Mutating a nanobody against ComG operon protein 7

The target is ComG operon protein 7 from the Bacillus cereus group, and the sequence used may cover just one of its domains. All structures and outcomes described here are computed, not measured in an experiment.

Target sequence: MKLIEQKFLLDELLNQSITDIKKDLQQKEKEGTFFFQYEKGEASGNYVFENDLILVALQCTLKQEAFYTVSFRYRKKDGKIVDWIEG

Starting nanobody sequence: QVQLVESGGGLVQTGGSLRLSCAASGRTRRLQVMGWFRQAPGKEREFVSSIYLITGAAFYANSVKGRFTISRDNAKNTVYLQMNSLKAEDTAVYYCAATELFPPETSYPEYYKYWGQGTQVTVSS

This is the structural model for those sequences.
């Protein structure tokens, strides 16, 4: 699998998982974890509440062990992501 | 690539307190989860507590909930376990563990890549 193809697959997994994370977080009121399985990989992580923001740490992993880790703060009130940190 | 060193164990009376420390060194910037496990003689190693290093989210075994508190100091690459209201059944070797991957569950030891050598905690009446 080419490195460029791995990046596209990880980006696709990232975008899909953020959508699912936002839905999952709508009914949450305290810290927790999440784990989503998809055909080409998985997304896992954890979150804590910081006043009106939710700090999320997310790791997306392809089945061939290539992975990508990001943290961000999610504002539930307007659905916006801030403080995006890769790596 | 990562070394974990526990400290703070010892002998304490029932009802007492101890604070364990686990210092991580080496290539620590990729660590995501750290935790504590314990093993009493003749028993299997059991989960005590875990913490996600980025968020600070913390988890506890039911047997220690309310009595033990895990915390982290990311600047020092160190996690702590404050153990209060100690009981005889808390007697064990306490091991620090760490991993670079977010596990499906933090309570299973097979998800942790790095382990310390352990520190003895003995609770006497």
């Amino acid at each position: 699998m080419k490195l460029i193809e791995q990046k596209f697959l990880l980006d696709e997994l990232l975008n899909q998982s953020i959508t699912d994370i936002k839905k999952d977080l709508q009914q949450k009121e305290k810290e927790g974890t999440f784990f989503f399985q998809y055909e080409k990989g998985e997304a896992s992580g954890n979150y804590v509440f910081e006043n009106d923001l939710i700090l999320v740490a997310l790791q997306c992993t392809l089945k061939q062990e290539a992975f990508y880790t990001v943290s961000f703060r999610y504002r539930k009130k307007d659905g916006k992501i801030v403080d995006w940190i890769e790596g | 690539q990562v070394q974990l060193v526990e400290s703070g164990g010892g002998l304490v009376q029932t009802g007492g307190s101890l604070r364990l420390s686990c210092a991580a060194s080496g290539r620590t910037r990729r660590l995501q989860v750290m935790g504590w496990f314990r093993q009493a003689p003749g028993k299997e190693r059991e989960f005590v507590s875990s913490i996600y290093l980025i968020t600070g989210a913390a988890f506890y075994a039911n047997s220690v909930k309310g009595r033990f508190t895990i915390s982290r100091d990311n600047a020092k690459n160190t996690v702590y376990l404050q153990m209060n209201s100690l009981k005889a059944e808390d007697t064990a070797v306490y091991y620090c563990a760490a991993t670079e991957l977010f596990p499906p569950e933090t309570s299973y030891p097979e998800y942790y890549k790095y382990w310390g050598q352990g520190t003895q905690v003995t609770v006497s009446s």

Residues are numbered sequentially along each chain, not by an antibody scheme. The nanobody starts with two of its loops, CDR2 and CDR3, laid against the target's β-strands. In CDR2, Y52 rests on the target's T33 and N46, I54 on its A57, and F59 on its T33. The binder's T55 hydrogen-bonds to the target's N46 and also lies against its V48 and L55.

In CDR3, the binder's E100 and F102 form backbone hydrogen bonds with the target's Q59, and F102 forms another with its S44. F102 also covers the target's S44, G45, A57, L58 and Q59. Nearby, the binder's L101 meets the target's F67, and P104 meets the target's F35.

Every mutation is made in the nanobody. Each variant is built on and compared with the baseline, the best design up to that point.

1. F102L, in CDR3, is predicted to boost binding greatly. Leucine keeps the backbone hydrogen bonds to the target's S44 and Q59 and still lies against its G45, A57, L58 and Q59, giving up only the packing against S44. Elsewhere, the binder's F59 loses contact with the target's T33, and L101 with the target's F67. A smaller hydrophobic side chain may settle more easily here in this design, but the contacts show only losses and do not explain the gain. L102 enters the baseline.

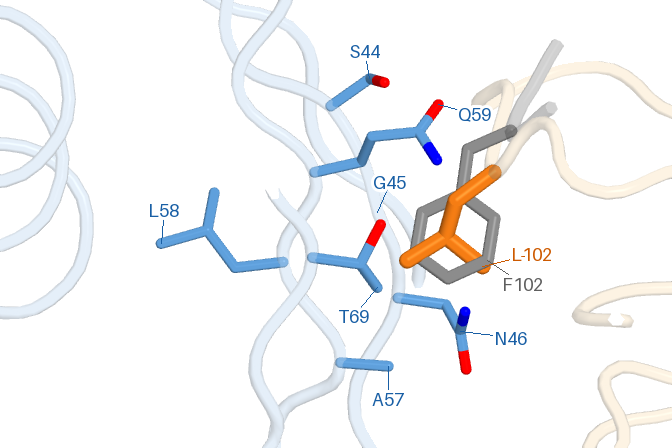
F102L beside the target's S44, G45, A57, L58 and Q59, with the old side chain in gray, the new one in orange and target residues in blue. These views use one predicted model apiece and draw its polar contacts as dashes; some don't hold up in repeat predictions, and the text doesn't count them.

2. With P103I, at the next CDR3 position, predicted affinity is much lower. The proline only grazes the target's S44, and isoleucine makes no consistent contact, so little direct interaction is at stake. Proline does restrict the backbone, however, and may hold the loop in the shape that lets neighboring L102 form its hydrogen bonds. P103 stays.

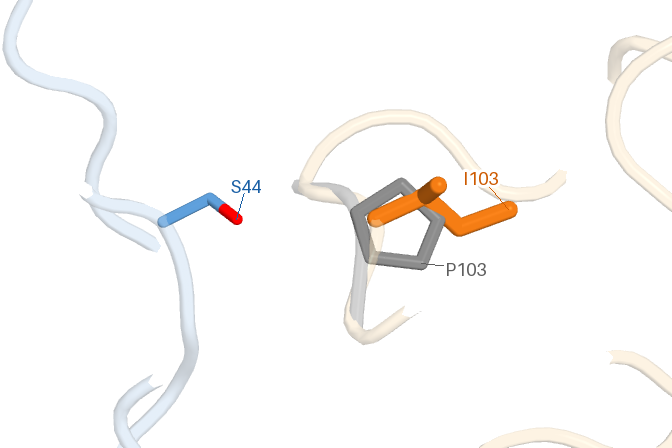
P103I shown with the target's S44.

3. L102E is expected to reduce affinity sharply. Leucine lies against the target's G45, A57, L58 and Q59, whereas the glutamate variant cannot be placed reliably on the target, so its contacts are unknown. A plausible reason is the cost of stripping water from a carboxylate on a patch that offers no positive charge in return. The baseline keeps L102.

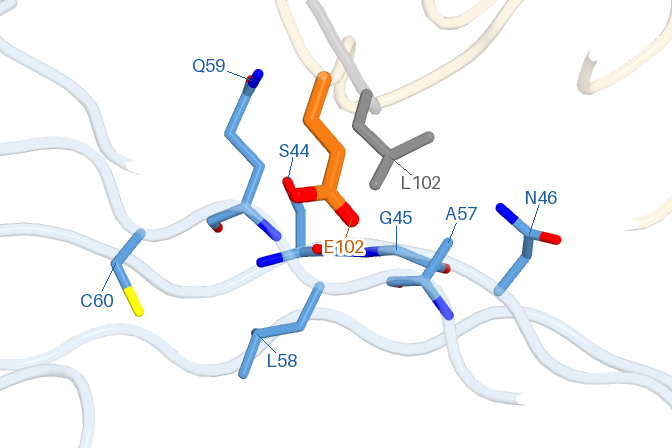
L102E, overlaid on the earlier design's pose, near the target's S44, G45, A57, L58 and Q59.

4. The CDR3 mutation L101K is expected to help. In the baseline, leucine merely brushes the target's Q59, while lysine also reaches lightly toward its E65 and F67. The binder's I54 gains contact with the target's S71 as well. Lysine's long chain and positive tip may suit a spot beside an aromatic ring and an acidic residue, although these touches are faint and no salt bridge is established. K101 is carried forward.

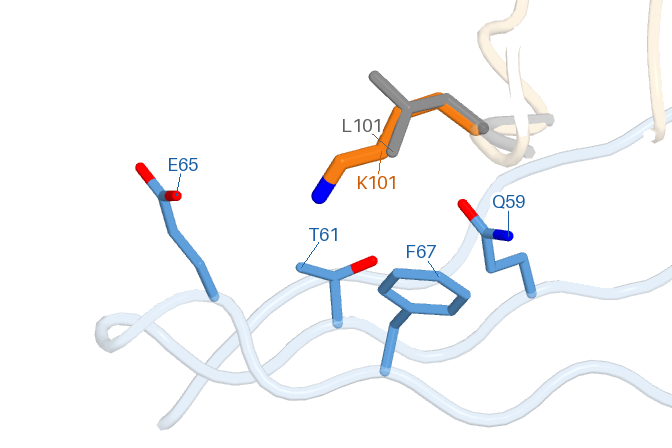
L101K with the target's Q59, T61, E65 and F67.

5. A57L, in CDR2, makes the nanobody more likely to bind, by the model. The binder's alanine is only in glancing contact with the target's E31, N46 and V48. Leucine fits against the target's E31, G32 and V48, and the binder's F59 regains contact with the target's T33. The longer nonpolar side chain probably fills space that a methyl group leaves open, beside a valine and a glycine. L57 joins L102 and K101 in the baseline.

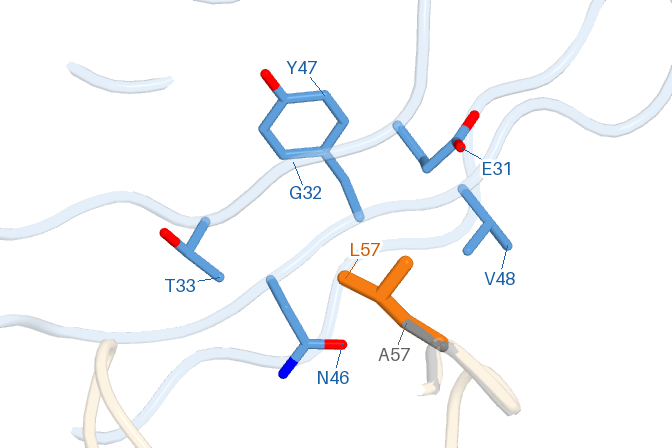
The binder's A57L near the target's E31, G32, N46 and V48.

6. E100R, in CDR3, leaves predicted affinity about the same. Arginine retains the backbone hydrogen bond that glutamate makes with the target's Q59, and no other contact changes. Tolerance of a full charge reversal suggests that this position contributes through its main chain. With no advantage to arginine, E100 remains.

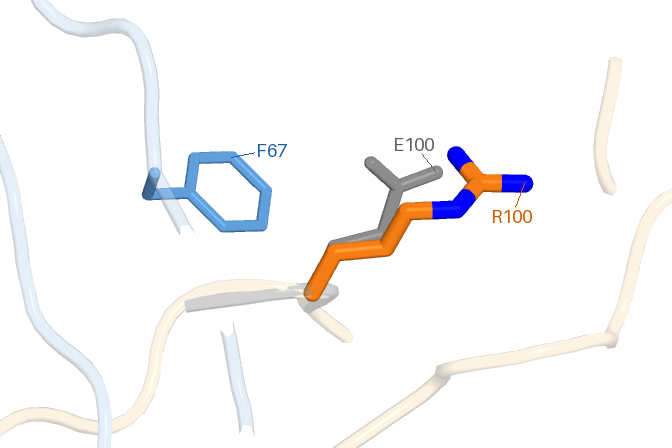
E100R next to the target's F67.

7. L102Y is expected neither to help nor to hurt appreciably. Tyrosine lies against the target's S44, G45, A57 and Q59 and keeps the backbone hydrogen bond to Q59, but lacks leucine's bond to S44 and its contact with L58. The binder's Q32 gains contact with the target's T69, while P104 loses the target's F35. The site evidently has room for a ring, and the gains and losses may offset each other. L102 is retained.

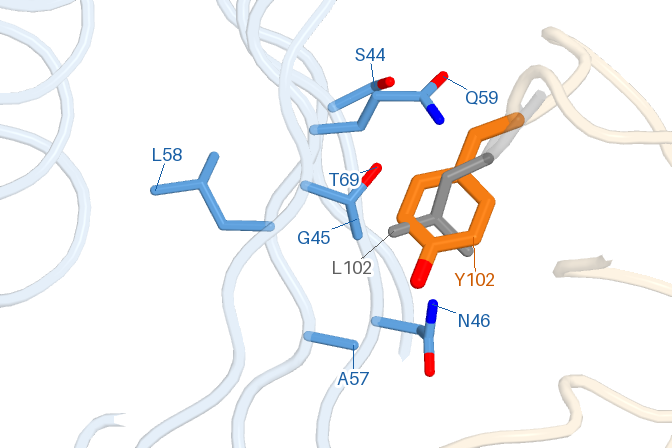
L102Y among the target's S44, G45, A57, L58, Q59 and T69.

8. I54W, in CDR2, is predicted to diminish binding. Isoleucine sits against the target's A57 and S71. Tryptophan keeps S71 and reaches the target's I85, but leaves A57. The large indole may be unable to occupy the spot that a compact, branched side chain fills, and its new hydrophobic contact apparently does not compensate. The baseline keeps I54.

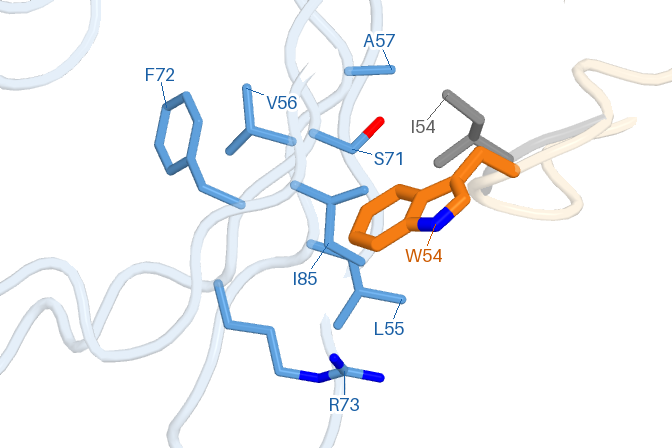
I54W with the target's A57, S71 and I85.

9. E100Q brings no real change in predicted affinity. Glutamine has nearly the shape of glutamate without the charge, and it preserves the backbone hydrogen bond to the target's Q59. Negative, positive and neutral side chains all fare alike here, which strengthens the inference that the backbone does the work. E100 stays.

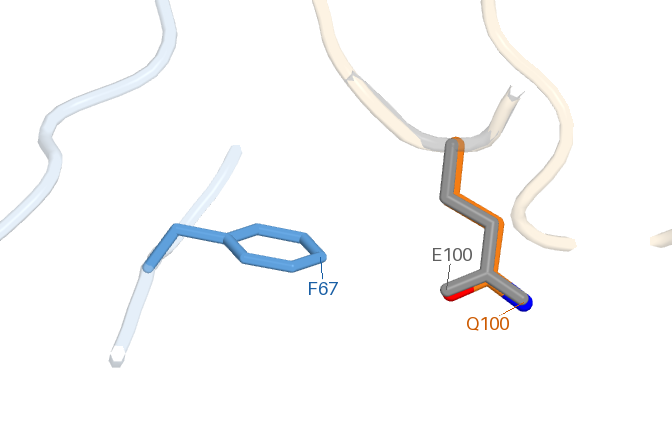
E100Q next to the target's F67.

10. With L102F, which restores the starting residue, predicted affinity is essentially level with the baseline. Phenylalanine covers leucine's patch and adds packing against the target's S44, keeping the backbone hydrogen bond to Q59 but not the one to S44. The binder's Q32 picks up the target's T69, while F59 and P104 lose the target's T33 and F35, respectively.

The same exchange in the opposite direction gave a large predicted gain in variant 1, and the contacts do not resolve the difference. The binder now carries K101 and L57, so leucine's advantage may depend on the rest of the design. L102 remains in place.

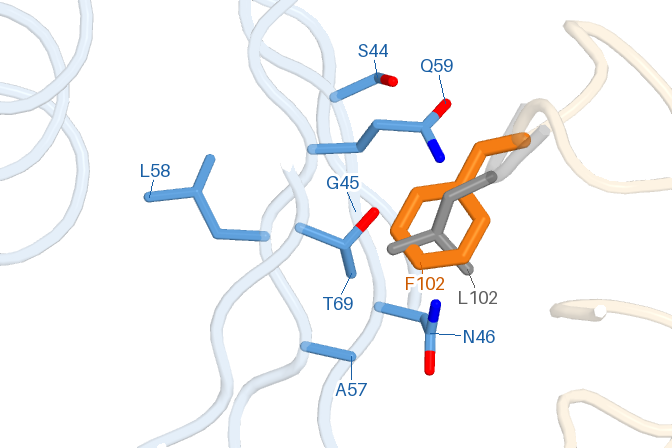
L102F among the target's S44, G45, A57, L58, Q59 and T69.

11. The CDR2 mutation T55Y is expected to hurt badly. Threonine hydrogen-bonds to the target's N46 and nestles against its N46, V48 and L55. Tyrosine keeps V48 and L55, adds the target's V56 and A57, and hydrogen-bonds to the V56 backbone, but loses N46 entirely. The binder's I54 also parts from the target's S71, and L57 from the target's V48. The ring probably displaces a closely fitted stretch of CDR2, so touching more target residues need not mean a better fit. T55 is kept.

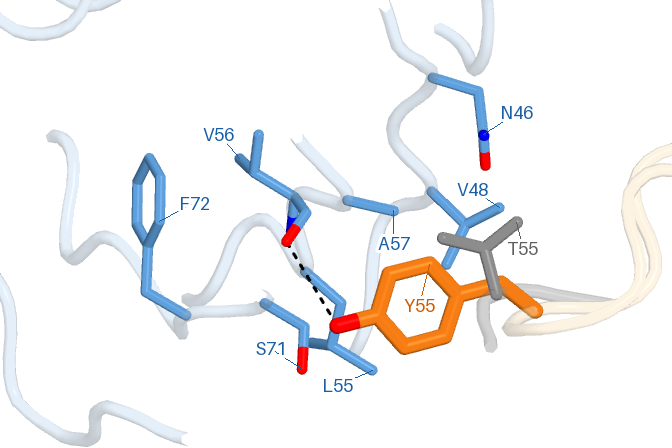
T55Y with the target's N46, V48, L55, V56 and A57.

12. L102N has little effect on predicted binding. Asparagine preserves the backbone hydrogen bonds to the target's S44 and Q59. It gives up leucine's packing against G45, A57 and L58, still rests on Q59, and adds a hydrogen bond to the target's N46. That polar interaction may make up for the lost packing. Since leucine, both aromatic residues and asparagine all serve here, the trouble with glutamate seems to be its charge more than its polarity. The baseline keeps L102.

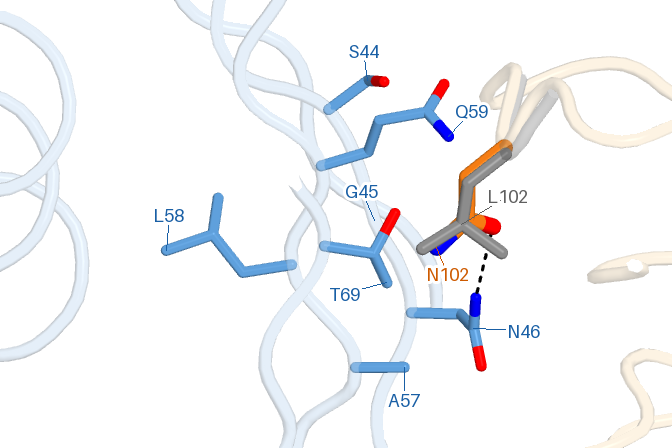
L102N among the target's S44, G45, N46, A57, L58 and Q59.

13. R30I, in CDR1, leaves the nanobody about as likely to bind, by the model. Arginine leans on the target's F67, whereas the shorter isoleucine finds no lasting contact. The binder's E100 comes against F67 instead, and L57 loses the target's V48. The arginine contact therefore looks dispensable, perhaps because another residue can cover the ring. R30 stays.

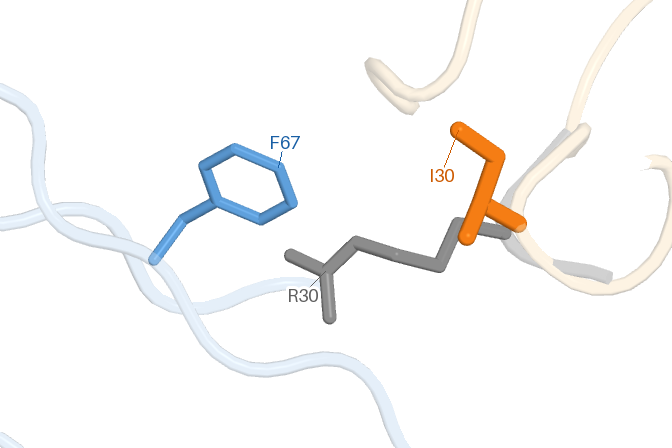
R30I beside the target's F67.

14. Predicted affinity is essentially unchanged by R30V. Like isoleucine, valine has no stable contact with the target, and the binder's E100 again takes over at the target's F67. This time L57 keeps its contacts, with no evident benefit. A short hydrophobic side chain appears to offer nothing extra at this position, and R30 is retained.

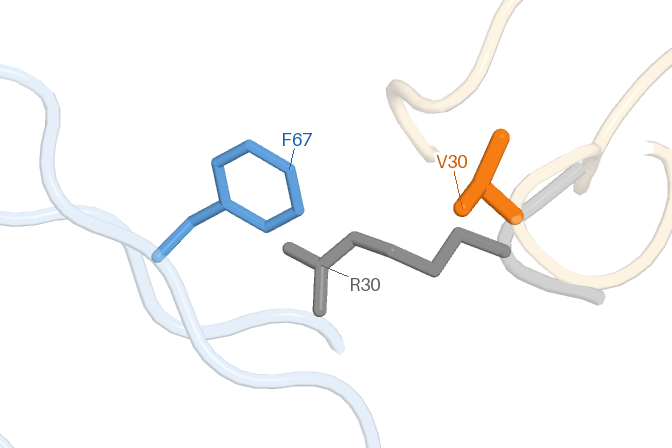
R30V beside the target's F67.

15. F59Y, in CDR2, is expected to make little difference to affinity. Both rings rest on the target's T33, and tyrosine's hydroxyl makes no new hydrogen bond with the target. The shared aromatic ring seems to supply whatever this position contributes. F59 remains.

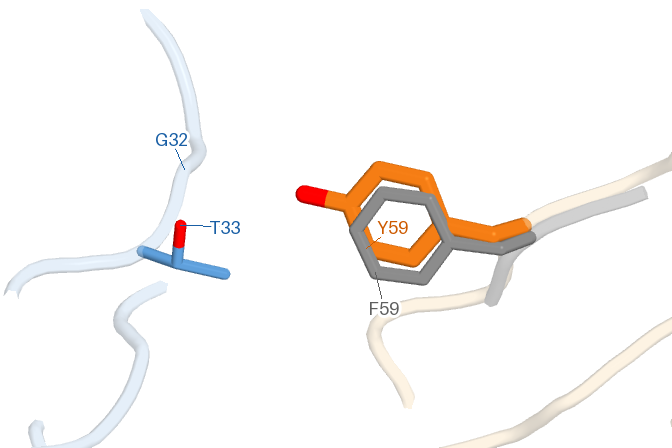
The binder's F59Y with the target's G32 and T33.

16. With Q32H, in CDR1, predicted binding holds roughly steady. Glutamine skims the target's Q59 and T69, while histidine settles more firmly against T69. The added contact may be too small or too peripheral to matter. The baseline keeps Q32.

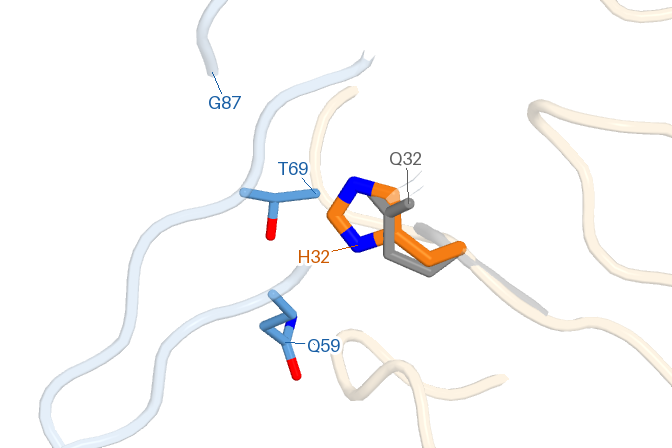
Q32H near the target's Q59, T69 and G87.

17. L57D, in CDR2, is predicted to diminish binding severely. Leucine fits against the target's E31, G32 and V48, but the model finds no dependable placement for the aspartate variant. A short, negative side chain would probably forfeit the nonpolar contact with V48 and be repelled by E31. This agrees with the predicted gain from alanine to leucine at the same position. L57 stays.

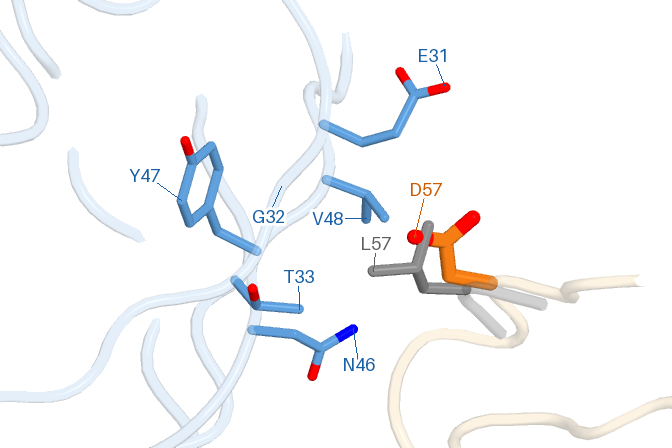
The binder's L57D near the target's E31, G32 and V48.

The best design overall is variant 5, which carries F102L, L101K and A57L. Its predicted affinity is much higher than that of the starting nanobody, and its interface is modelled with confidence.

Final nanobody sequence: QVQLVESGGGLVQTGGSLRLSCAASGRTRRLQVMGWFRQAPGKEREFVSSIYLITGLAFYANSVKGRFTISRDNAKNTVYLQMNSLKAEDTAVYYCAATEKLPPETSYPEYYKYWGQGTQVTVSS

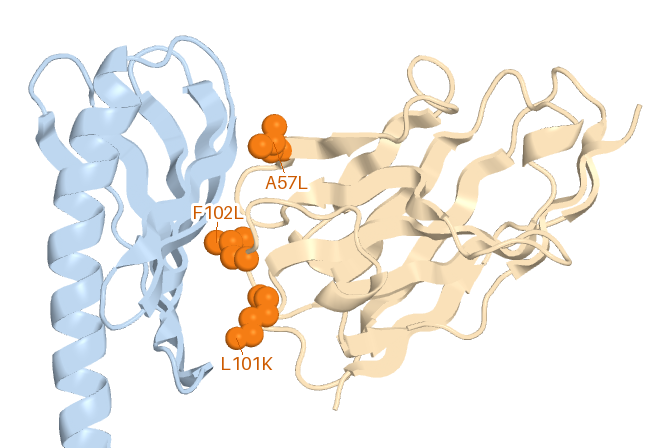
The whole final complex, with the target in pale blue, the binder in pale orange and the side chains that differ from the start as orange spheres.

Against this target, the predictions favor a CDR3 that forms backbone hydrogen bonds with the exposed strands, most consistently at the target's Q59, through binder positions 100 and 102. Position 102 suits an uncharged side chain: leucine is the one retained, though phenylalanine, tyrosine and asparagine do about as well in the final background. Proline is preferred to isoleucine at 103, probably for loop shape. Lysine is preferred to leucine at 101, near the target's E65 and F67.

In CDR2, the predictions favor side chains sized to their sites. These are isoleucine at 54 against the target's A57 and S71, threonine at 55 with its hydrogen bond to the target's N46, and leucine at 57 against the target's E31, G32 and V48. Either phenylalanine or tyrosine serves at 59. The binder's Y52 and P104 also contact the target but remain untested, while positions 30, 32 and 100 accept the side chains tried without predicted gain. The changes to avoid, by the model, are a negative charge at 57 or 102, a bulky ring at 54 or 55, and loss of the proline at 103.